A phenylalanine on a loop of the target, a bacterial competence protein, is the landmark of the site considered here. Beside it runs a helix that presents a methionine and a second phenylalanine among polar and acidic residues. A 90-residue minibinder meets this surface with two helices.

Target sequence: MRFALLGGIRIEASLKLRAACPGCGAEVVAKCGKHITWHWAHLSRTHCDPWWEQETEWHRAWKNRFPQDWQEIPNRDRDSRELHIADVKTPSGLVIEFQRSTIHPDEIQAREAFYQTMIWVVDGCKNDADRFNFSNMRGRPNQDSIAQFQWFGQSTLFKRWHTTKPIFIDFGSEHGFWRILRFDLKTKRGLAGYVDIDGFVQLASSGTTDFSAVGGPASV

Starting binder sequence: MLSEDEEKEERIRRQLKSFYDIYVEIKEAYREVEEKLEEGGGGNKEELEEEARFLYLQIQYFVQFIEDFIVKNGVSEEEAEEFFEKMEKV

This is the structural model for those sequences.
């Protein structure tokens, strides 16, 4: 985690510090190696949120597009008392989850049910084959910046994303940021809309919570 | 140290396997389009010809991509030769 509580104040990891987890309140220690992104870790080494993904430079770079006060926001269900920490939660209540590792469809459904007003940003740079597959097998975008694509080989990136919430895939600066509108598991054909990252962040930061039309056709 | 090198080699092998699987599927798609064109193409001949050209170019670009990957990651000449021999059989 990037932030912990010391004296009720959110602080980043610093040498020789101990603090409290903002979610569960348990003791956390600063991990401040010369070759790592500095972060807080639970003494138990088990994160209190079972959905928590280990932060990478990709996660940190995405979170840095948003105010620090919106990052790593604890959410507790009043009835079940489930505790989960959102990567970003805007003041308007939009949760943005940054996902790099493989995730089971049942966990996707559970996260979407828990957060409800949320969107996914997925790391498409994990392997070179996914980038090649998308960038080279994509048709030319139309007037709405929507392109058809054909996926070849393994479709793990798309096969597991059975979601009711908008999904955006980050293929990096050379290959772009894309809303996935449709993917057919049988034919491995899909539709994707190009999305400007700065415009995406501006919409979320301005209080937009409904991203269903983002990256889609301008006139439905 | 040895663990780091072994992890790198395993990642490279998994990526090369993924590239082979992609290559097989592109080659199959290309062959299917060419077979339809040899049968006359029907009302879709112009679309099939464009698709065949696209797939042919993607095969050439993908071979170049694999060659660049091999050089960048220091894949041995022996392993690279074995890999391309498998691709030639497709």
């Amino acid at each position: 985690m990037r932030f912990a509580l010391l004296g009720g104040i959110r602080i980043e990891a610093s040498l020789k510090l101990r603090a409290a987890c903002p979610g569960c309140g348990a003791e956390v220690v600063a991990k401040c190696g010369k070759h790592i992104t500095w972060h807080w870790a639970h003494l138990s080494r088990t994160h209190c949120d079972p959905w928590w993904e280990q932060e990478t430079e990709w996660h940190r770079a995405w979170k840095n597009r948003f105010p620090q006060d919106w990052q790593e926001i604890p959410n507790r269900d009043r009835d079940s008392r489930e505790l989960h920490i959102a990567d970003v939660k805007t003041p308007s209540g939009l949760v943005i989850e940054f996902q790099r590792s493989t995730i089971h469809p049942d966990e996707i459904q559970a996260r979407e049910a828990f957060y409800q007003t949320m969107i996914w940003v997925v790391d498409g740079c994990k392997n070179d084959a996914d980038r090649f597959n998308f960038s080279n097998m994509r048709g030319r975008p139309n007037q709405d910046s929507i392109a058809q694509f054909q996926w070849f080989g393994q479709s793990t990136l798309f096969k597991r994303w059975h979601t009711t919430k908008p999904i955006f895939i980050d293929f990096g600066s050379e290959h772009g940021f894309w809303r996935i509108l449709r993917f057919d598991l049988k034919t491995k054909r899909g539709l994707a809309g190009y999305v400007d990252i700065d415009g995406f962040v501006q919409l979320a930061s301005s209080g937009t919570t409904d991203f269903s039309a983002v990256g889609g056709p301008a006139s439905v | 140290m040895l663990s780091e090198d072994e992890e790198k080699e395993e990642r490279i092998r998994r990526q090369l396997k993924s590239f082979y699987d992609i290559y097989v599927e592109i080659k199959e798609a290309y062959r299917e389009v060419e077979e339809k064109l040899e049968e006359g193409g029907g009302g879709n001949k112009e679309e099939l010809e464009e698709e065949a050209r696209f797939l042919y170019l993607q095969i050439q670009y993908f071979v170049q991509f694999i060659e660049d990957f091999i050089v960048k990651n220091g894949v041995s000449e022996e392993e690279a030769e074995e890999f391309f021999e498998k691709m030639e059989k497709v």

The binder's first helix lays I22, E25 and I26 against that phenylalanine, target F152, while its second brings Q58 to target M137, and F62 and F65 to target F132. Throughout, residues numbered 100 or above are the target's and the rest are the binder's. All structures and outcomes come from computer prediction, and none from experiment. Each mutant is compared with the parent sequence, meaning the best design up to that point.

## Mutant E25R

E25R, in the first helix, is predicted to bind worse. The original glutamate rests against target F152 and G153, hydrogen bonds to the G153 backbone and forms a salt bridge with K188. The mutant cannot be placed reliably, so its contacts are unknown, but a positive charge facing K188 is a plausible liability. E25 stays.

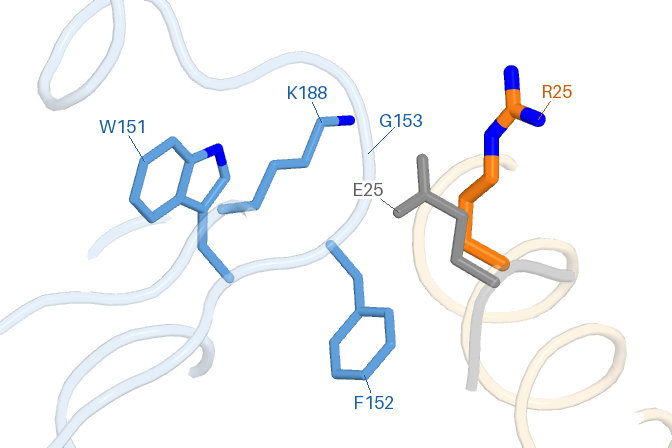
E25R beside target W151, F152, G153 and K188, with the old side chain in gray, the new one in orange and target residues in blue. Here and below, any dashes link polar atoms that lie close in one sampled model; only those that persist from model to model count as bonds in the text.

## Mutant F69Y

Predicted binding is essentially unchanged by F69Y, in the second helix. Either ring only grazes target D128, so the added hydroxyl appears to have little to do. Elsewhere, binder Q15 gains a hydrogen bond to the D128 backbone and E51 a salt bridge with target R189, without net benefit. The replacement is not kept.

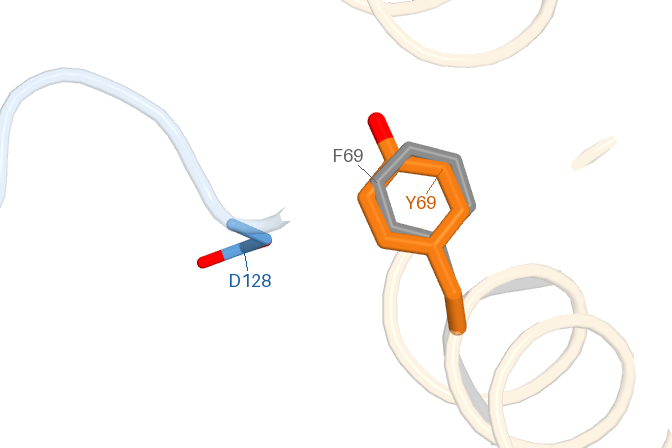
F69Y next to target D128.

## Mutant E25D+F69Y

E25D+F69Y is predicted to bind about as well as the parent sequence, which is retained. Although shorter, aspartate preserves the contacts with target F152 and G153, the backbone hydrogen bond and the K188 salt bridge, suggesting that the carboxylate matters more than its reach. Y69 remains peripheral, and binder Q15 gains a hydrogen bond to target N127.

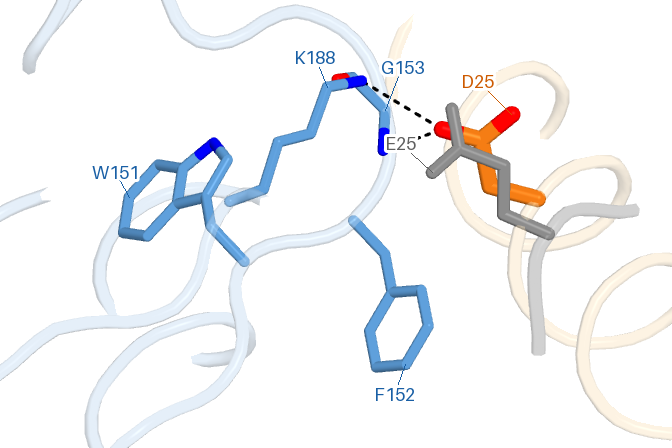
E25D with target W151, F152, G153 and K188.

## Mutant F54S

F54S, in the second helix, makes no appreciable difference to predicted binding. The phenylalanine only brushes target N136 and M137, and serine has no persistent contact, so the ring seems to contribute little here. The parent sequence stands.

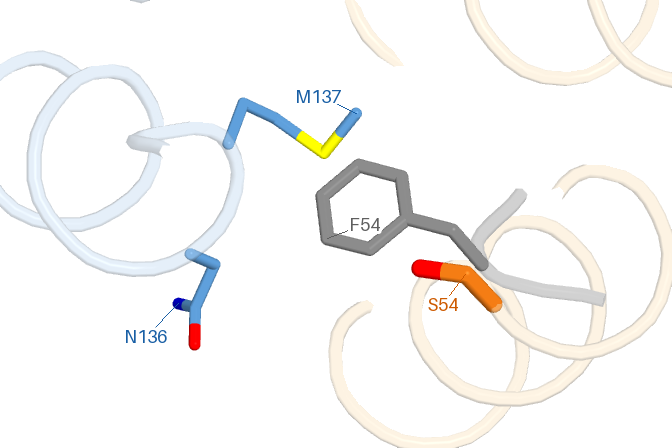
F54S near target N136 and M137.

## Mutant F54T

With F54T, predicted binding again stays level. Threonine, like serine, gives up the marginal contact with target N136 and M137, and its extra methyl group finds no steady partner on the target. F54 is retained.

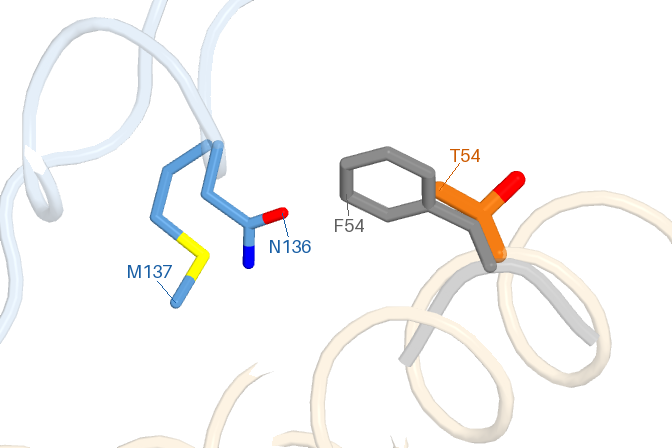
F54T near target N136 and M137.

## Mutant F62I

F62I, in the second helix, is predicted to bind far better and becomes the parent sequence. Both side chains lie against target F132, but new contacts appear on the first helix: Q15 meets target N127 and hydrogen bonds to the D128 backbone, while F19 reaches D128. The smaller, still hydrophobic isoleucine may let the binder settle more closely against the target.

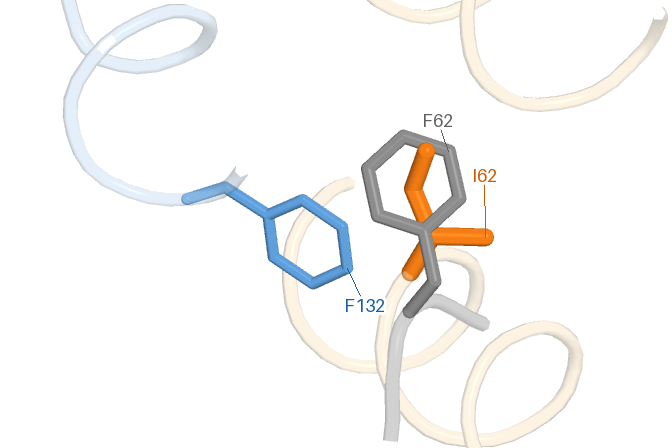
F62I beside target F132.

## Mutant Q15W+F19M

The first-helix pair Q15W+F19M is predicted to bind worse and is dropped. Tryptophan touches and hydrogen bonds to target D128, but lacks glutamine's contact with N127 and its bond to the backbone. Methionine keeps the contacts of F19 with D128 and A129. Elsewhere, binder A29 and Q58 gain contacts with target F152 and N136, respectively, while I22 loses N133 and F69 loses D128. The cost cannot be assigned to either replacement alone.

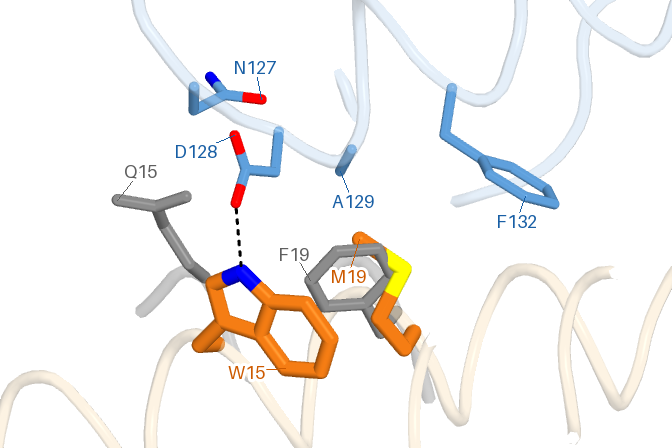
Q15W+F19M with target N127, D128, A129 and F132.

## Mutant L55R

L55R, in the second helix, gives worse predicted binding, and leucine stays. Both residues make only glancing contact with target F152. However, binder F54 parts from target M137 and Y61 from F132, although F19 gains contact with F132. A long, charged side chain near this hydrophobic patch may disturb the seating of the helix.

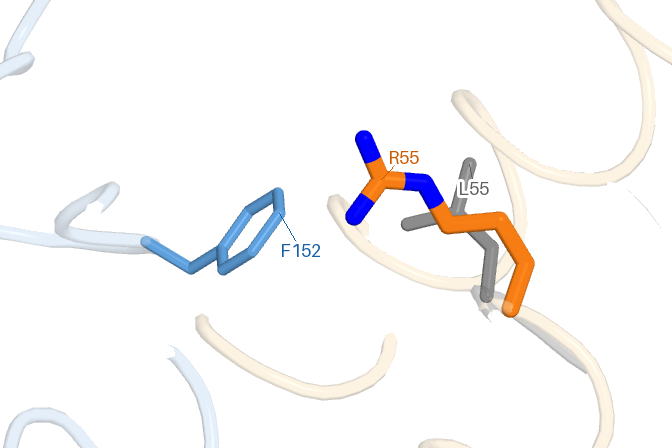
L55R near target F152.

## Mutant L55K

L55K is also predicted to bind worse and is discarded. Lysine loses even the faint contact with target F152, and binder F54 again separates from M137. Together, the two mutants suggest that leucine supports the surrounding packing in a way that positively charged residues do not.

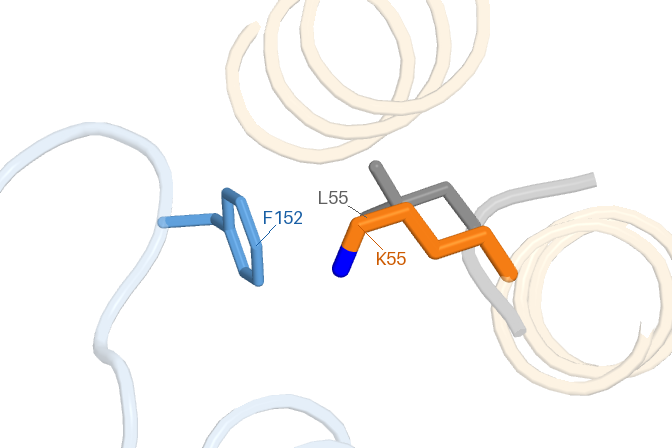
L55K near target F152.

## Mutant I26L+E51R

I26L+E51R, with a replacement in each helix, is predicted to bind better, and both are carried forward. Leucine keeps isoleucine's hydrophobic contacts with target M137 and F152. Whereas E51 has no steady partner in the parent sequence, arginine hydrogen bonds to target Q150, despite lying near the similarly charged R189. Binder L55 now packs against F152, while I22 loses F132 and F65 loses D128. The gain could reflect a better hydrophobic fit, the new bond or both.

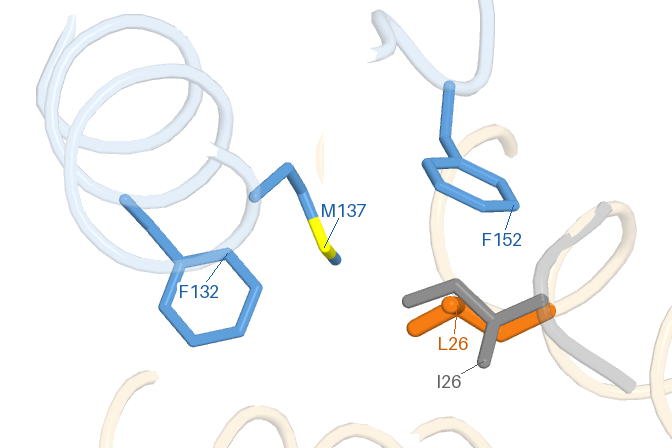
I26L with target F132, M137 and F152.

## Mutant L26Q

Predicted binding is far worse with L26Q, so leucine remains. Glutamine still meets target F152 but no longer M137, and both the R51 bond to Q150 and the L55 contact with F152 disappear. A polar amide is probably a poor match for a patch formed by methionine and an aromatic ring.

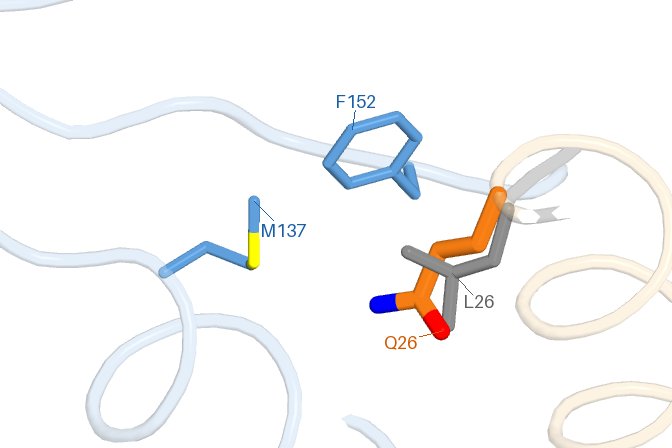
L26Q beside target M137 and F152.

## Mutant S18D

S18D, in the first helix, is predicted to bind better and joins the parent sequence. Serine only skims target N127 and A129, whereas aspartate hydrogen bonds to N127. This bond may outweigh two pairings of like charges that come with it, D18 near target D130 and binder R11 near target R100.

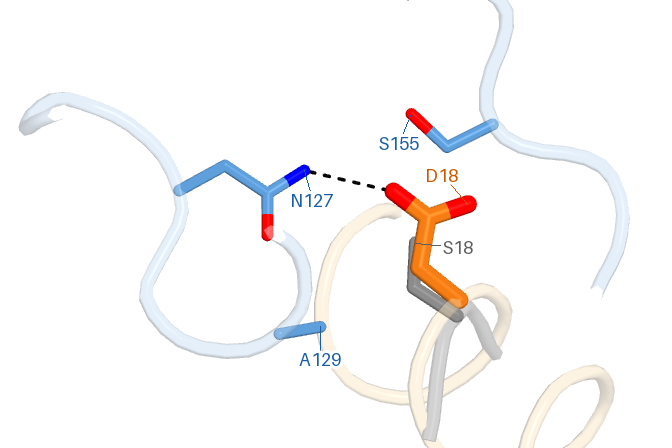
S18D with target N127, A129 and S155.

## Mutant Q58P

Q58P leaves predicted binding about the same and is not adopted. Proline keeps the contact with target M137 but loses glutamine's hydrogen bond to N136. Binder F19 gains contact with F132 and F54 with F152, L26 loses M137, and R11 is no longer close to R100. These shifts may offset one another, although proline ordinarily strains a helix.

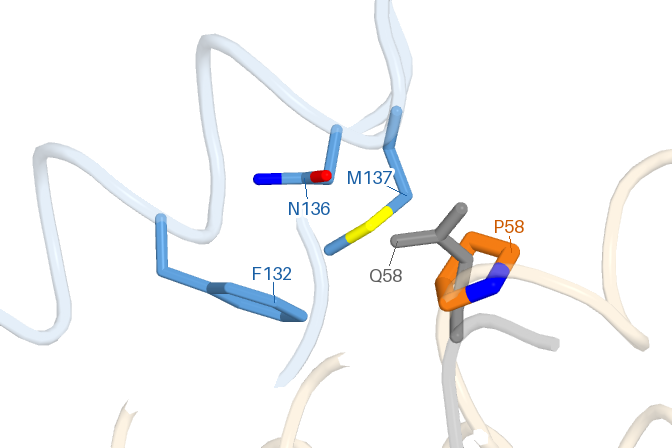
Q58P with target F132, N136 and M137.

## Mutant Q15R

The Q15R mutant is predicted to bind worse, and glutamine is kept. Arginine still lies against target N127 and adds a hydrogen bond to it, but forfeits the bond to the D128 backbone. Binder F65 takes over from F69 at D128, and the like-charge pairings of R11 and D18 vanish. The missing backbone bond is a plausible cause, consistent with its loss in Q15W+F19M.

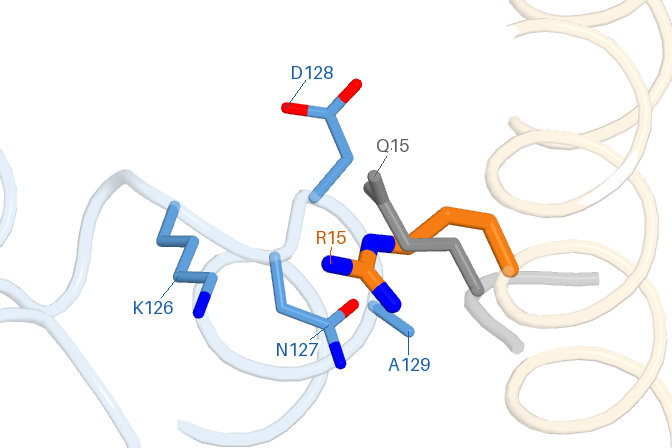
Q15R with target K126, N127, D128 and A129.

## Mutant E25L

E25L is predicted to bind far worse and is rejected. In this parent sequence, glutamate hydrogen bonds to target Q154 and the G153 backbone and pairs with K188. Leucine can do none of this and touches only F152. Binder D21 also loses G153, and new contacts from I22 to F132 and from F65 to H175 do not compensate. Together with E25R and the tolerated aspartate, this points to a need for a carboxylate.

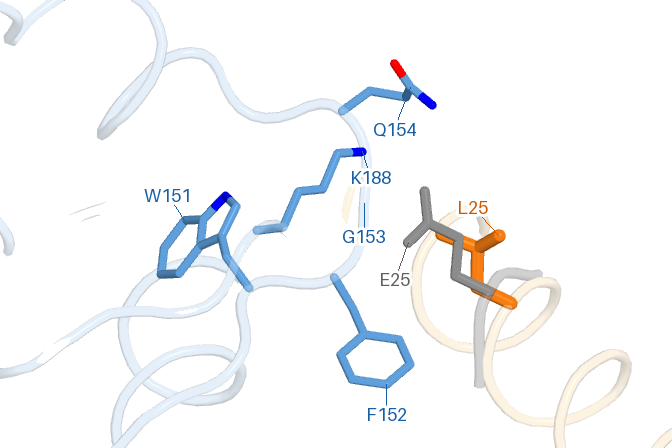
E25L with target W151, F152, G153, Q154 and K188.

## Mutant L26K+Q58E

For L26K+Q58E, predicted binding is far worse, and the parent sequence stands. Beforehand, L26 contacts target M137 and F152, while Q58 touches M137 and hydrogen bonds to N136. The mutant has no dependable modelled placement, so new contacts cannot explain the result. Charge beside the hydrophobic patch is a likely cost, in keeping with L26Q, but neither replacement is isolated.

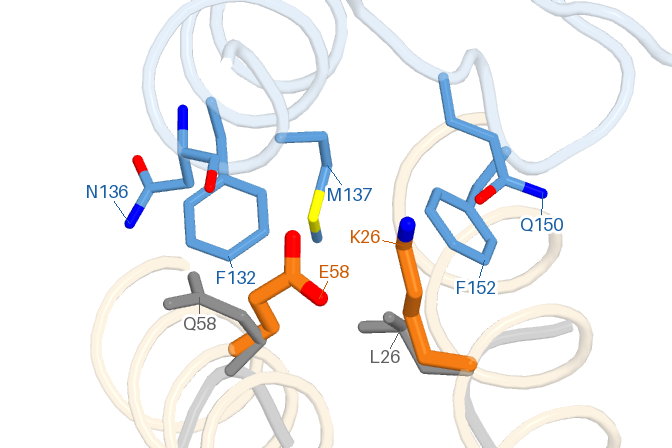
L26K+Q58E, laid onto the pose of the parent sequence, with target F132, N136, M137, Q150 and F152.

## The resulting design

The best design carries S18D+I26L+E51R+F62I. It is predicted to bind far better than the starting sequence, and its interface is modelled with confidence.

Final binder sequence: MLSEDEEKEERIRRQLKDFYDIYVELKEAYREVEEKLEEGGGGNKEELEERARFLYLQIQYIVQFIEDFIVKNGVSEEEAEEFFEKMEKV

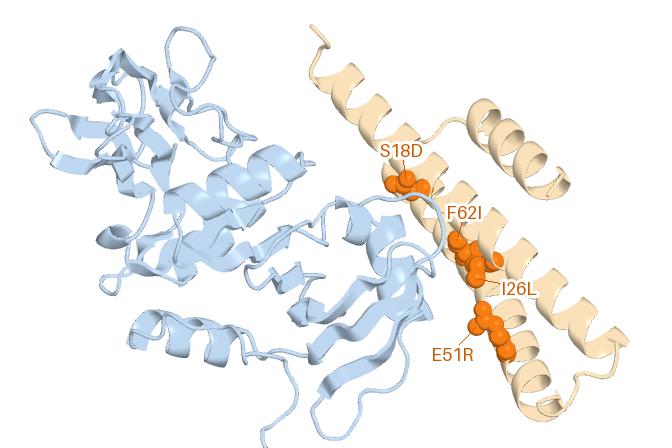
The whole final complex, with the target in pale blue, the binder in pale orange and side chains that differ from the start as orange spheres.

The predictions favor a hydrophobic centre bordered by specific polar contacts. In the centre, binder I22 and L26 cover target F152, with L26 also reaching M137, and F19 rests on D128 and A129. Against target F132, flanked by binder Y61 and F65, position 62 does much better with isoleucine than with phenylalanine. At the border, the favored residues are an acidic one at 25 for K188 and the G153 backbone, glutamine at 15 for the D128 backbone, and aspartate at 18 for N127. Arginine at 51 reaches Q150, although its support comes only in combination with I26L.

Binder positions 54, 58 and 69 tolerate the single replacements tried, without gain. The predictions argue against removing or reversing the negative charge at 25, placing a polar side chain at 26, or introducing a positive charge at 15 or 55.